Interviewer: What chemical problem does this site pose?

Designer: The target, a YegP family protein from Apibacter, mixes greasy leucines, valine and isoleucine with charged side chains across helices, strands and loops. A binder has to cover the former without stranding the latter away from water. All structures and outcomes here come from computation, not measurement.

Interviewer: The target sequence is: MKHSNNIEKFYFEIYKDEDDVSSSNDRFYFKLKDEDGNSYIRSRPHIHKTNCLKELKSVLRNSKNRERFIIEQPFDNTWRVYLKAGNGEKIANSPCFGTEKDAKNFIKDLKSLSLETLVIDKTE

The starting minibinder, 63 residues long, is: MKKNKLLVAIVSDDGKILAETPFKPESDDPKKVIKQALKIGRRLAKEKGIDPKGVLFIILKKN

Predicted complex (target, then binder):
């Protein structure tokens, strides 16, 4: 029997990104990873962890709506996906893909995200 | 050297921790660890009368 429960396939990590030149401006980020550790999306920076978590939930809600995914081609042979919220803000970006097909396959994978996707908080 | 404790926490939309419980992974396999953590989180939600809709299940370190 095929295993198709996507809850166990992906998880989020929340992390801080410290500036080595200045240690005064911690920013909170989330990223989506698979069980092999590959990273798929990254958030924009957040000053407060609570806002990072709210935007993470926004990703889970909006990933169910195909019209919220935008496929773009910034350069030849380079494709990228971003996800927007209902207010039009970009809330997550994908890595670059070599083909449009790979970008479309990424969208299919993301549509199976659920609210029960696990979050690992690495900030403490 | 500090010993880190892992917790499974239930976190509201506002980022408040609603409940938490100690968590010791039973396996080195990340797939099994993730499945274990979700089972614990769901059980904790039931025990505390927390509606699992609209919350996140989060693994934390606590020093």
């Amino acid at each position: 029997m095929k295993h198709s429960n996507n809850i166990e396939k992906f998880y989020f990590e929340i992390y801080k990104d410290e500036d080595d030149v200045s240690s005064s401006n911690d920013r909170f980020y989330f990223k989506l990873k698979d069980e092999d550790g590959n990273s798929y999306i990254r958030s924009r920076p957040h000053i407060h962890k609570t806002n990072c978590l709210k935007e993470l939930k926004s990703v889970l809600r909006n990933s169910k709506n195909r019209e919220r995914f935008i496929i773009e081609q910034p350069f030849d042979n380079t494709w990228r996906v971003y996800l927007k919220a209902g207010n039009g803000e970009k809330i997550a970006n994908s890595p670059c893909f070599g083909t449009e097909k790979d970008a479309k396959n990424f969208i299919k994978d993301l549509k199976s995200l659920s609210l029960e996707t696990l979050v690992i908080d690495k900030t403490e | 050297m500090k010993k880190n404790k892992l917790l499974v926490a239930i976190v509201s939309d506002d980022g408040k921790i609603l409940a938490e419980t100690p968590f010791k992974p039973e396996s080195d396999d990340p797939k099994k660890v993730i499945k274990q953590a979700l089972k614990i989180g769901r059980r904790l939600a039931k025990e505390k009368g927390i509606d699992p809709k609209g919350v996140l299940f989060i693994i934390l370190k606590k020093n």

The first mutation is G54S, in a binder loop. The starting design has no reliable pose, so Gly54 has no known partner. Does predicted binding improve?

Designer: Yes, and this mutant becomes the template, the best design so far. Ser54 makes a backbone hydrogen bond to the target's Lys57. Serine is less flexible than glycine and may steady the loop.

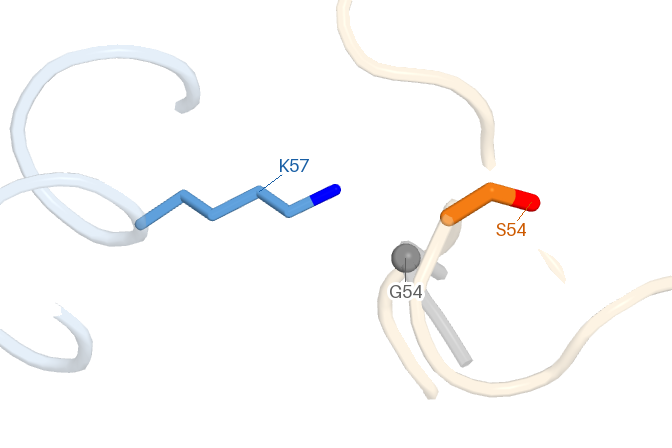
G54S beside target Lys57, with the old side chain gray, the new one orange and target residues blue. Each close-up shows one of several predicted models, with close polar atoms joined by dashes; some don't hold up in repeat predictions, and the text doesn't count them.

Interviewer: Lys62, in the binder's third strand, has no lasting target contact. Would K62L change predicted binding?

Designer: Yes, it is far weaker, with no dependable pose. The contacts don't explain why.

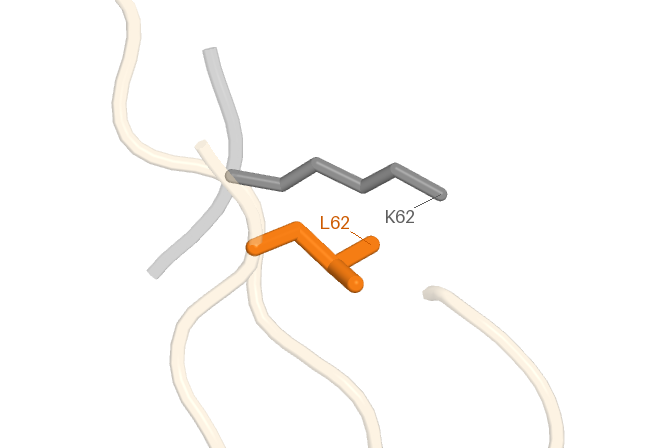
K62L, with no target residue close enough to draw.

Interviewer: In that strand, Phe57 rests against target Glu116 and hydrogen-bonds, backbone to backbone, with Val119. Is F57K predicted to be tighter or looser?

Designer: Much looser, and the model cannot place the binder. Lysine could in principle pair with the glutamate, but the ring's packing probably matters more.

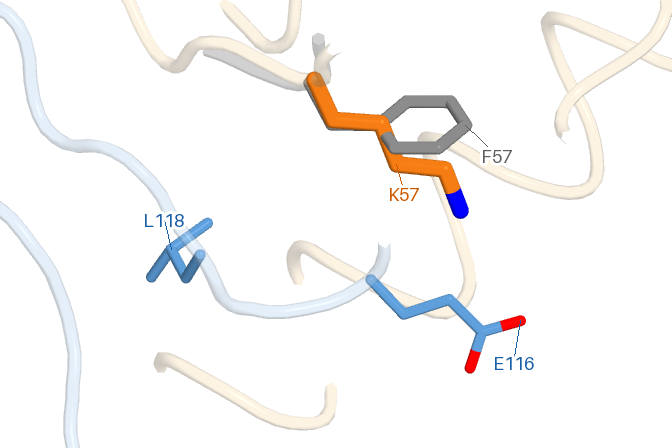
F57K near target Glu116 and Leu118.

Interviewer: Ile59, further along, packs against target Leu118 and Ile120 and pairs its backbone with Val119 and Asp121. Will I59L engage more strongly in the model?

Designer: Yes, far more strongly, so we carry it forward. Leu59 keeps both backbone links, though not that steady packing, and binder Pro52 now meets target Glu116. Moving the side-chain branch away from the backbone may let the strands sit together better.

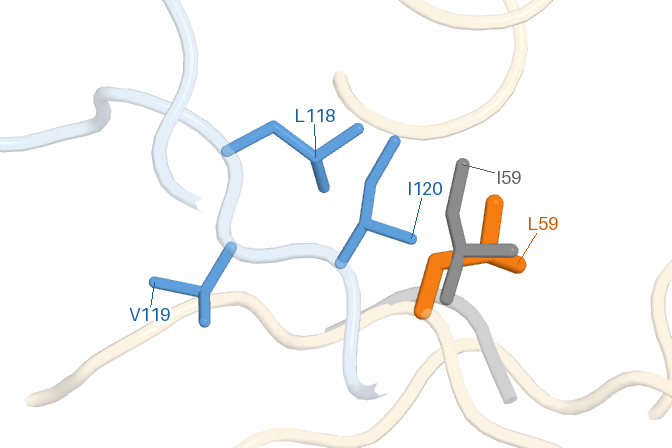
I59L with target Leu118, Val119 and Ile120.

Interviewer: Now take D14K, K35A and I58Q together. Loop residue Asp14 grazes target Thr50 and Lys54, helical Lys35 grazes Glu8, and strand residue Ile58 contacts Leu53 and Val119. Is predicted binding improved?

Designer: No, it declines sharply, and no convincing pose remains. A lysine near target Lys54 or a polar glutamine on a greasy patch could hurt, but the mutations can't be separated.

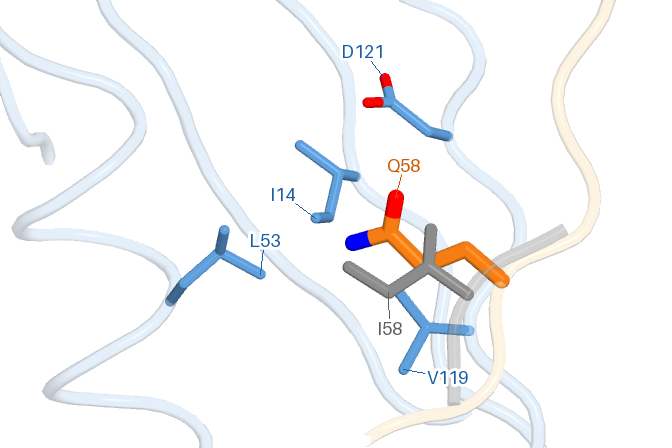
I58Q among target Ile14, Leu53, Val119 and Asp121.

Interviewer: What about L38I, R42F and L56F? In the binder's helix, Leu38 touches target Glu8 and Leu118, and Arg42 salt-bridges Glu8 and Glu116. On the strand, binder Leu56 lies against target Leu53 and Lys57. Any predicted difference?

Designer: Yes, far weaker binding, without a settled pose. Phenylalanine cannot replace arginine's salt bridges, though either other mutation may contribute.

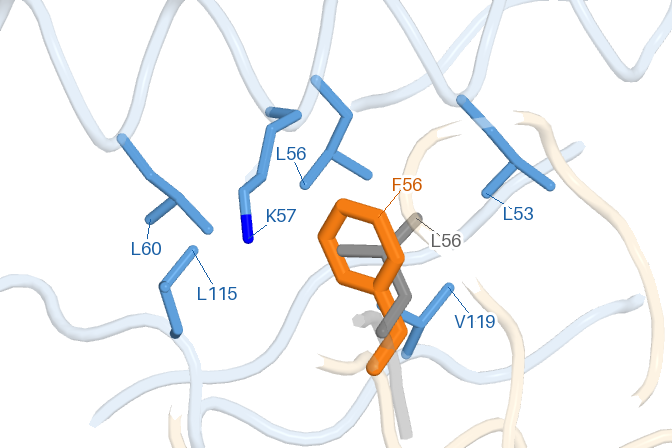
L56F among target Leu53, Leu56, Lys57, Leu60, Leu115 and Val119.

Interviewer: Back to binder Phe57, which touches target Glu116 and pairs with Val119. Is F57V tighter or looser in the prediction?

Designer: Considerably looser. Val57 keeps the backbone bond but packs against target Leu118 instead, and binder Pro52 also leaves Glu116. Since both lysine and valine fall short, this position seems to need a large ring, beyond simple greasiness.

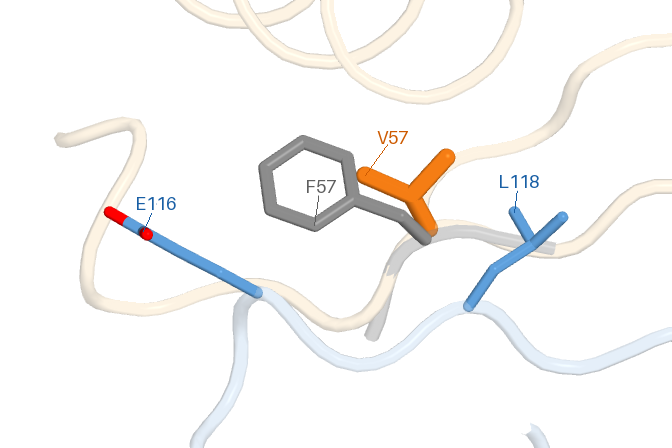
F57V near target Glu116 and Leu118.

Interviewer: The binder's loop residue Asp13 forms a salt bridge with target Arg61. Will D13S strengthen predicted engagement?

Designer: No, it weakens greatly. Ser13 touches target Lys57, but the salt bridge is gone, and binder Leu56 and Leu60 lose contacts too. A neutral hydroxyl is probably a poor substitute for an acid on this basic patch.

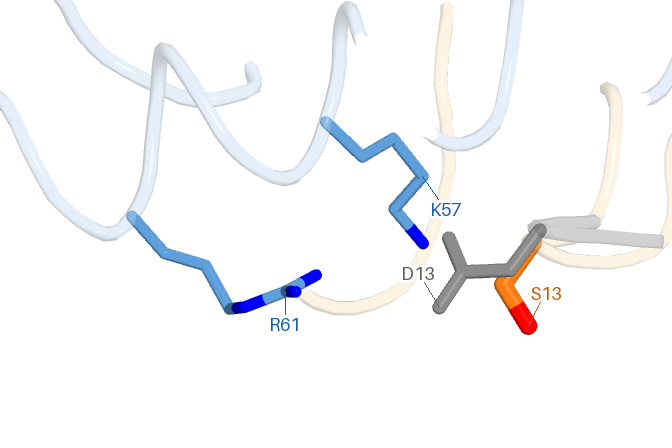
D13S near target Lys57 and Arg61.

Interviewer: Consider R42K, I58F and L59I. Arg42 bridges target Glu8 and Glu116, Ile58 contacts Leu53 and Val119, and Leu59 pairs with Val119 and Asp121. Does computed binding improve on the template?

Designer: No, it drops steeply. Phe58 reaches more of the target, adding Ile14 and Asp121, and Ile59 regains Leu118, but Lys42 misses Glu8. Undoing the favorable I59L plausibly contributes. More contacts need not mean a better fit.

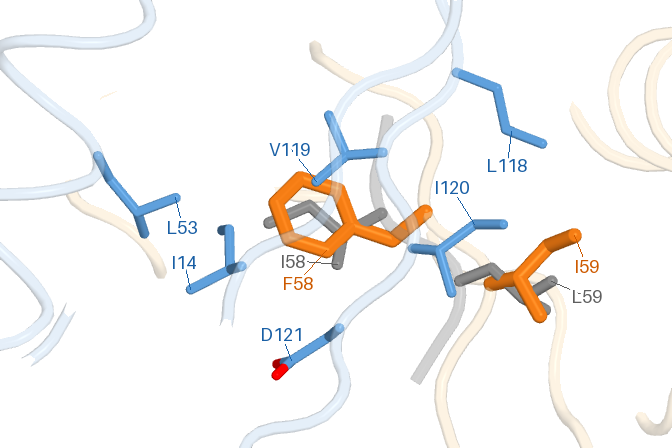
I58F and L59I with target Ile14, Leu53, Leu118, Val119, Ile120 and Asp121.

Interviewer: Next come D13E, P30I and K53R. Asp13 pairs with target Arg61, Pro30 in the binder's helix has no regular partner, and loop residue Lys53 touches target Leu115. Would the mutant be expected to bind differently?

Designer: Yes, more strongly, and all three enter the template. Glu13 keeps the salt bridge and also lies against target Lys54 and Lys57. Ile30 meets target Tyr11 and Glu35, while Arg53 keeps Leu115 and adds a backbone hydrogen bond to Lys57. The longer acid and the added helix packing could both help, but neither is tested alone.

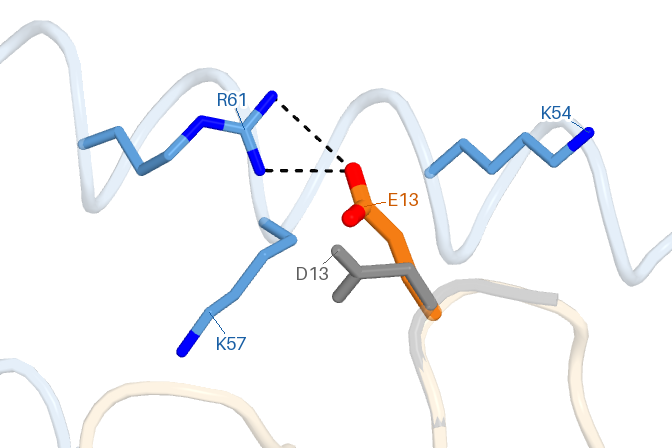
D13E with target Lys54, Lys57 and Arg61.

Interviewer: Binder Ile58 now packs only against target Val119. Is I58V predicted tighter or looser?

Designer: Neither, so the template stays. Val58 holds the same contact, suggesting that isoleucine's extra carbon is dispensable.

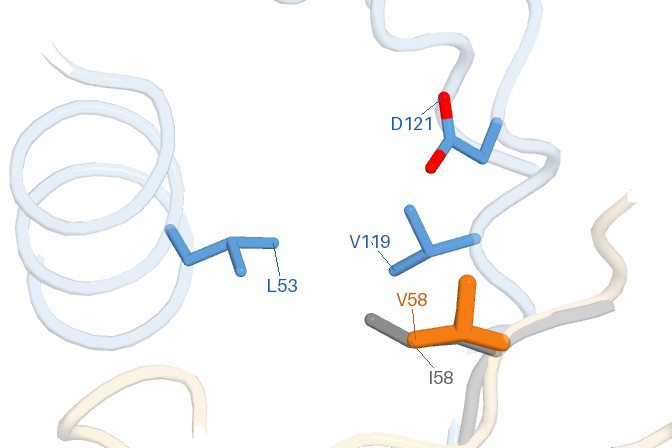
I58V near target Leu53, Val119 and Asp121.

Interviewer: Val33, in the binder's helix, makes no consistent target contact. Will V33L engage more strongly in the model?

Designer: No, about as strongly, and Val33 stays. Leucine finds no steady partner either, which probably explains the tie.

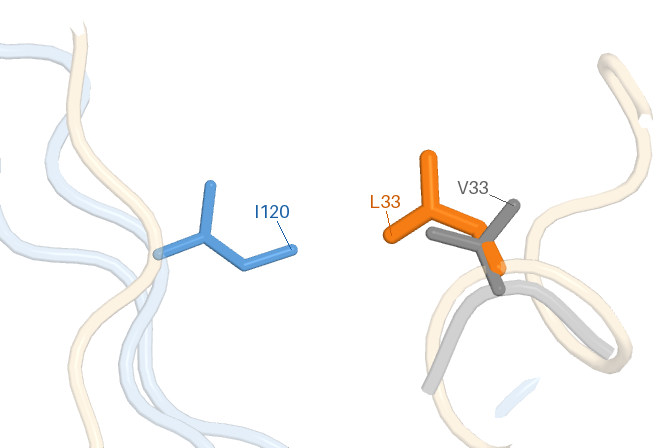
V33L near target Ile120.

Interviewer: Binder Arg53 touches target Leu115 and makes a backbone hydrogen bond to Lys57. Does reversing its charge with R53E improve predicted binding?

Designer: No, it is on a par, and we keep arginine. Glu53 preserves both interactions. Neither needs a particular charge, which likely explains the tolerance.

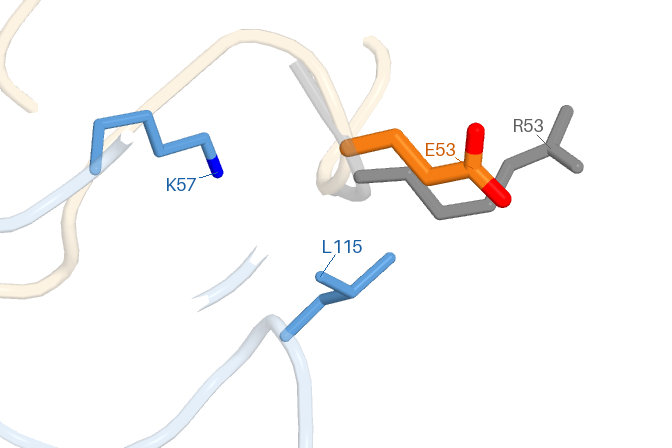
R53E with target Lys57 and Leu115.

Interviewer: Binder Glu13 lies along target Lys54 and Lys57 and salt-bridges Arg61. Would E13K alter predicted binding?

Designer: Yes, it is weaker. Lys13 only brushes Lys54, the salt bridge disappears, and binder Arg42, Pro52 and Arg53 lose some packing. Together with the serine mutant, this suggests that the basic patch wants a negative partner.

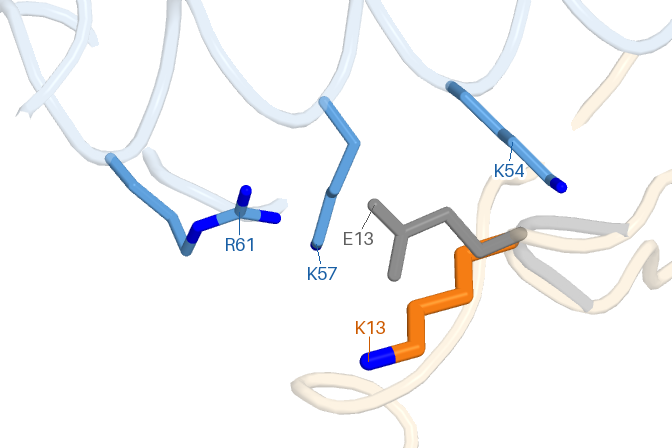
E13K facing target Lys54, Lys57 and Arg61.

Interviewer: Val11, in the binder's first strand, just skims target Leu53. Is V11W modelled as tighter or looser?

Designer: Much looser. Trp11 does pack against Leu53, but binder Glu13 loses all its contacts, including the Arg61 salt bridge. The bulky ring may push that loop away.

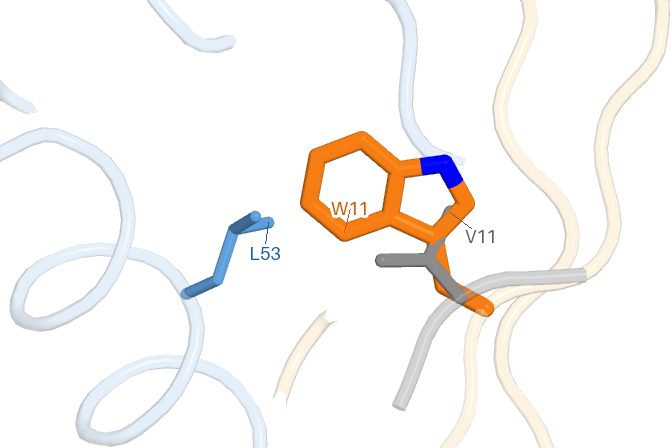
V11W beside target Leu53.

Interviewer: Arg42 in the binder's helix bridges both Glu8 and Glu116 of the target. Will R42K alone give stronger predicted engagement?

Designer: No, weaker. Lys42 keeps Glu116 but loses Glu8, as in the triple mutant. Arginine's broad guanidinium group can probably span two acids where lysine's single amine serves one.

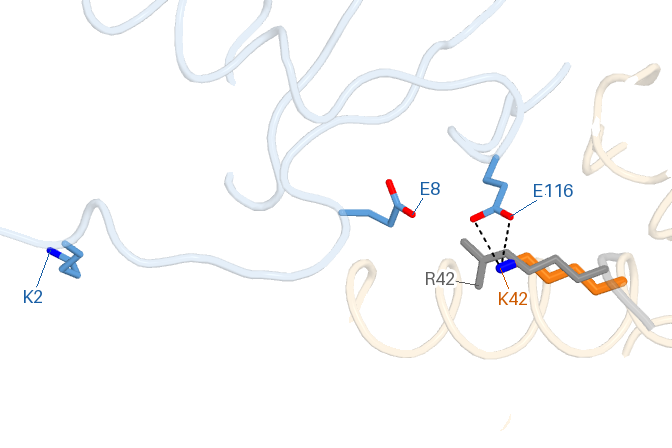
R42K near target Lys2, Glu8 and Glu116.

Interviewer: Which design is best overall?

Designer: The template carrying G54S, I59L, D13E, P30I and K53R. It has a confident modelled interface and is predicted to bind far better than the start: MKKNKLLVAIVSEDGKILAETPFKPESDDIKKVIKQALKIGRRLAKEKGIDPRSVLFILLKKN

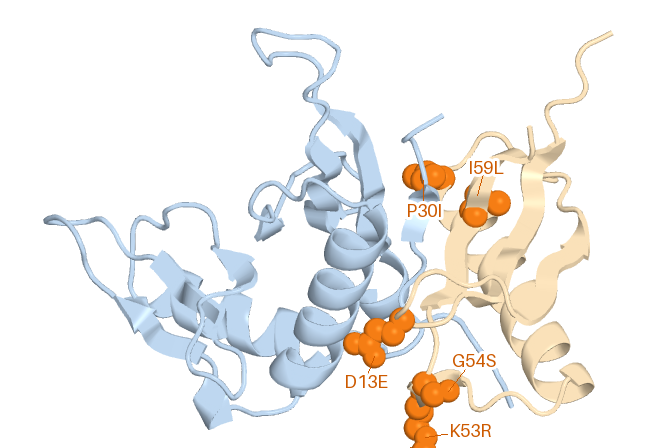
The final complex, with the target pale blue, the binder pale orange and side chains that differ from the start as orange spheres.

Interviewer: So what does this target want from a binder?

Designer: The predictions favor a strand that pairs with the backbone of target Val119 and Asp121. On that strand, they prefer phenylalanine at 57, leucine over isoleucine at 59, and isoleucine or valine at 58. Alongside, binder Leu56 covers target Leu53, while the helix lays Ile30, Ile34, Ala37 and Leu38 over the patch containing target Tyr11 and Leu118.

They also favor matched charges on the flanks: an acid at binder position 13 for target Arg61, and arginine at 42 for Glu8 and Glu116. The binder's loop around 53 to 55 holds target Lys57 through backbone hydrogen bonds, with serine preferred to glycine at 54 and either charge tolerated at 53.

By these predictions, avoid removing the acid at 13, giving up the ring at 57, swapping Arg42 for lysine or crowding position 11. Keep Lys62 too, even though it shows no steady contact with the target.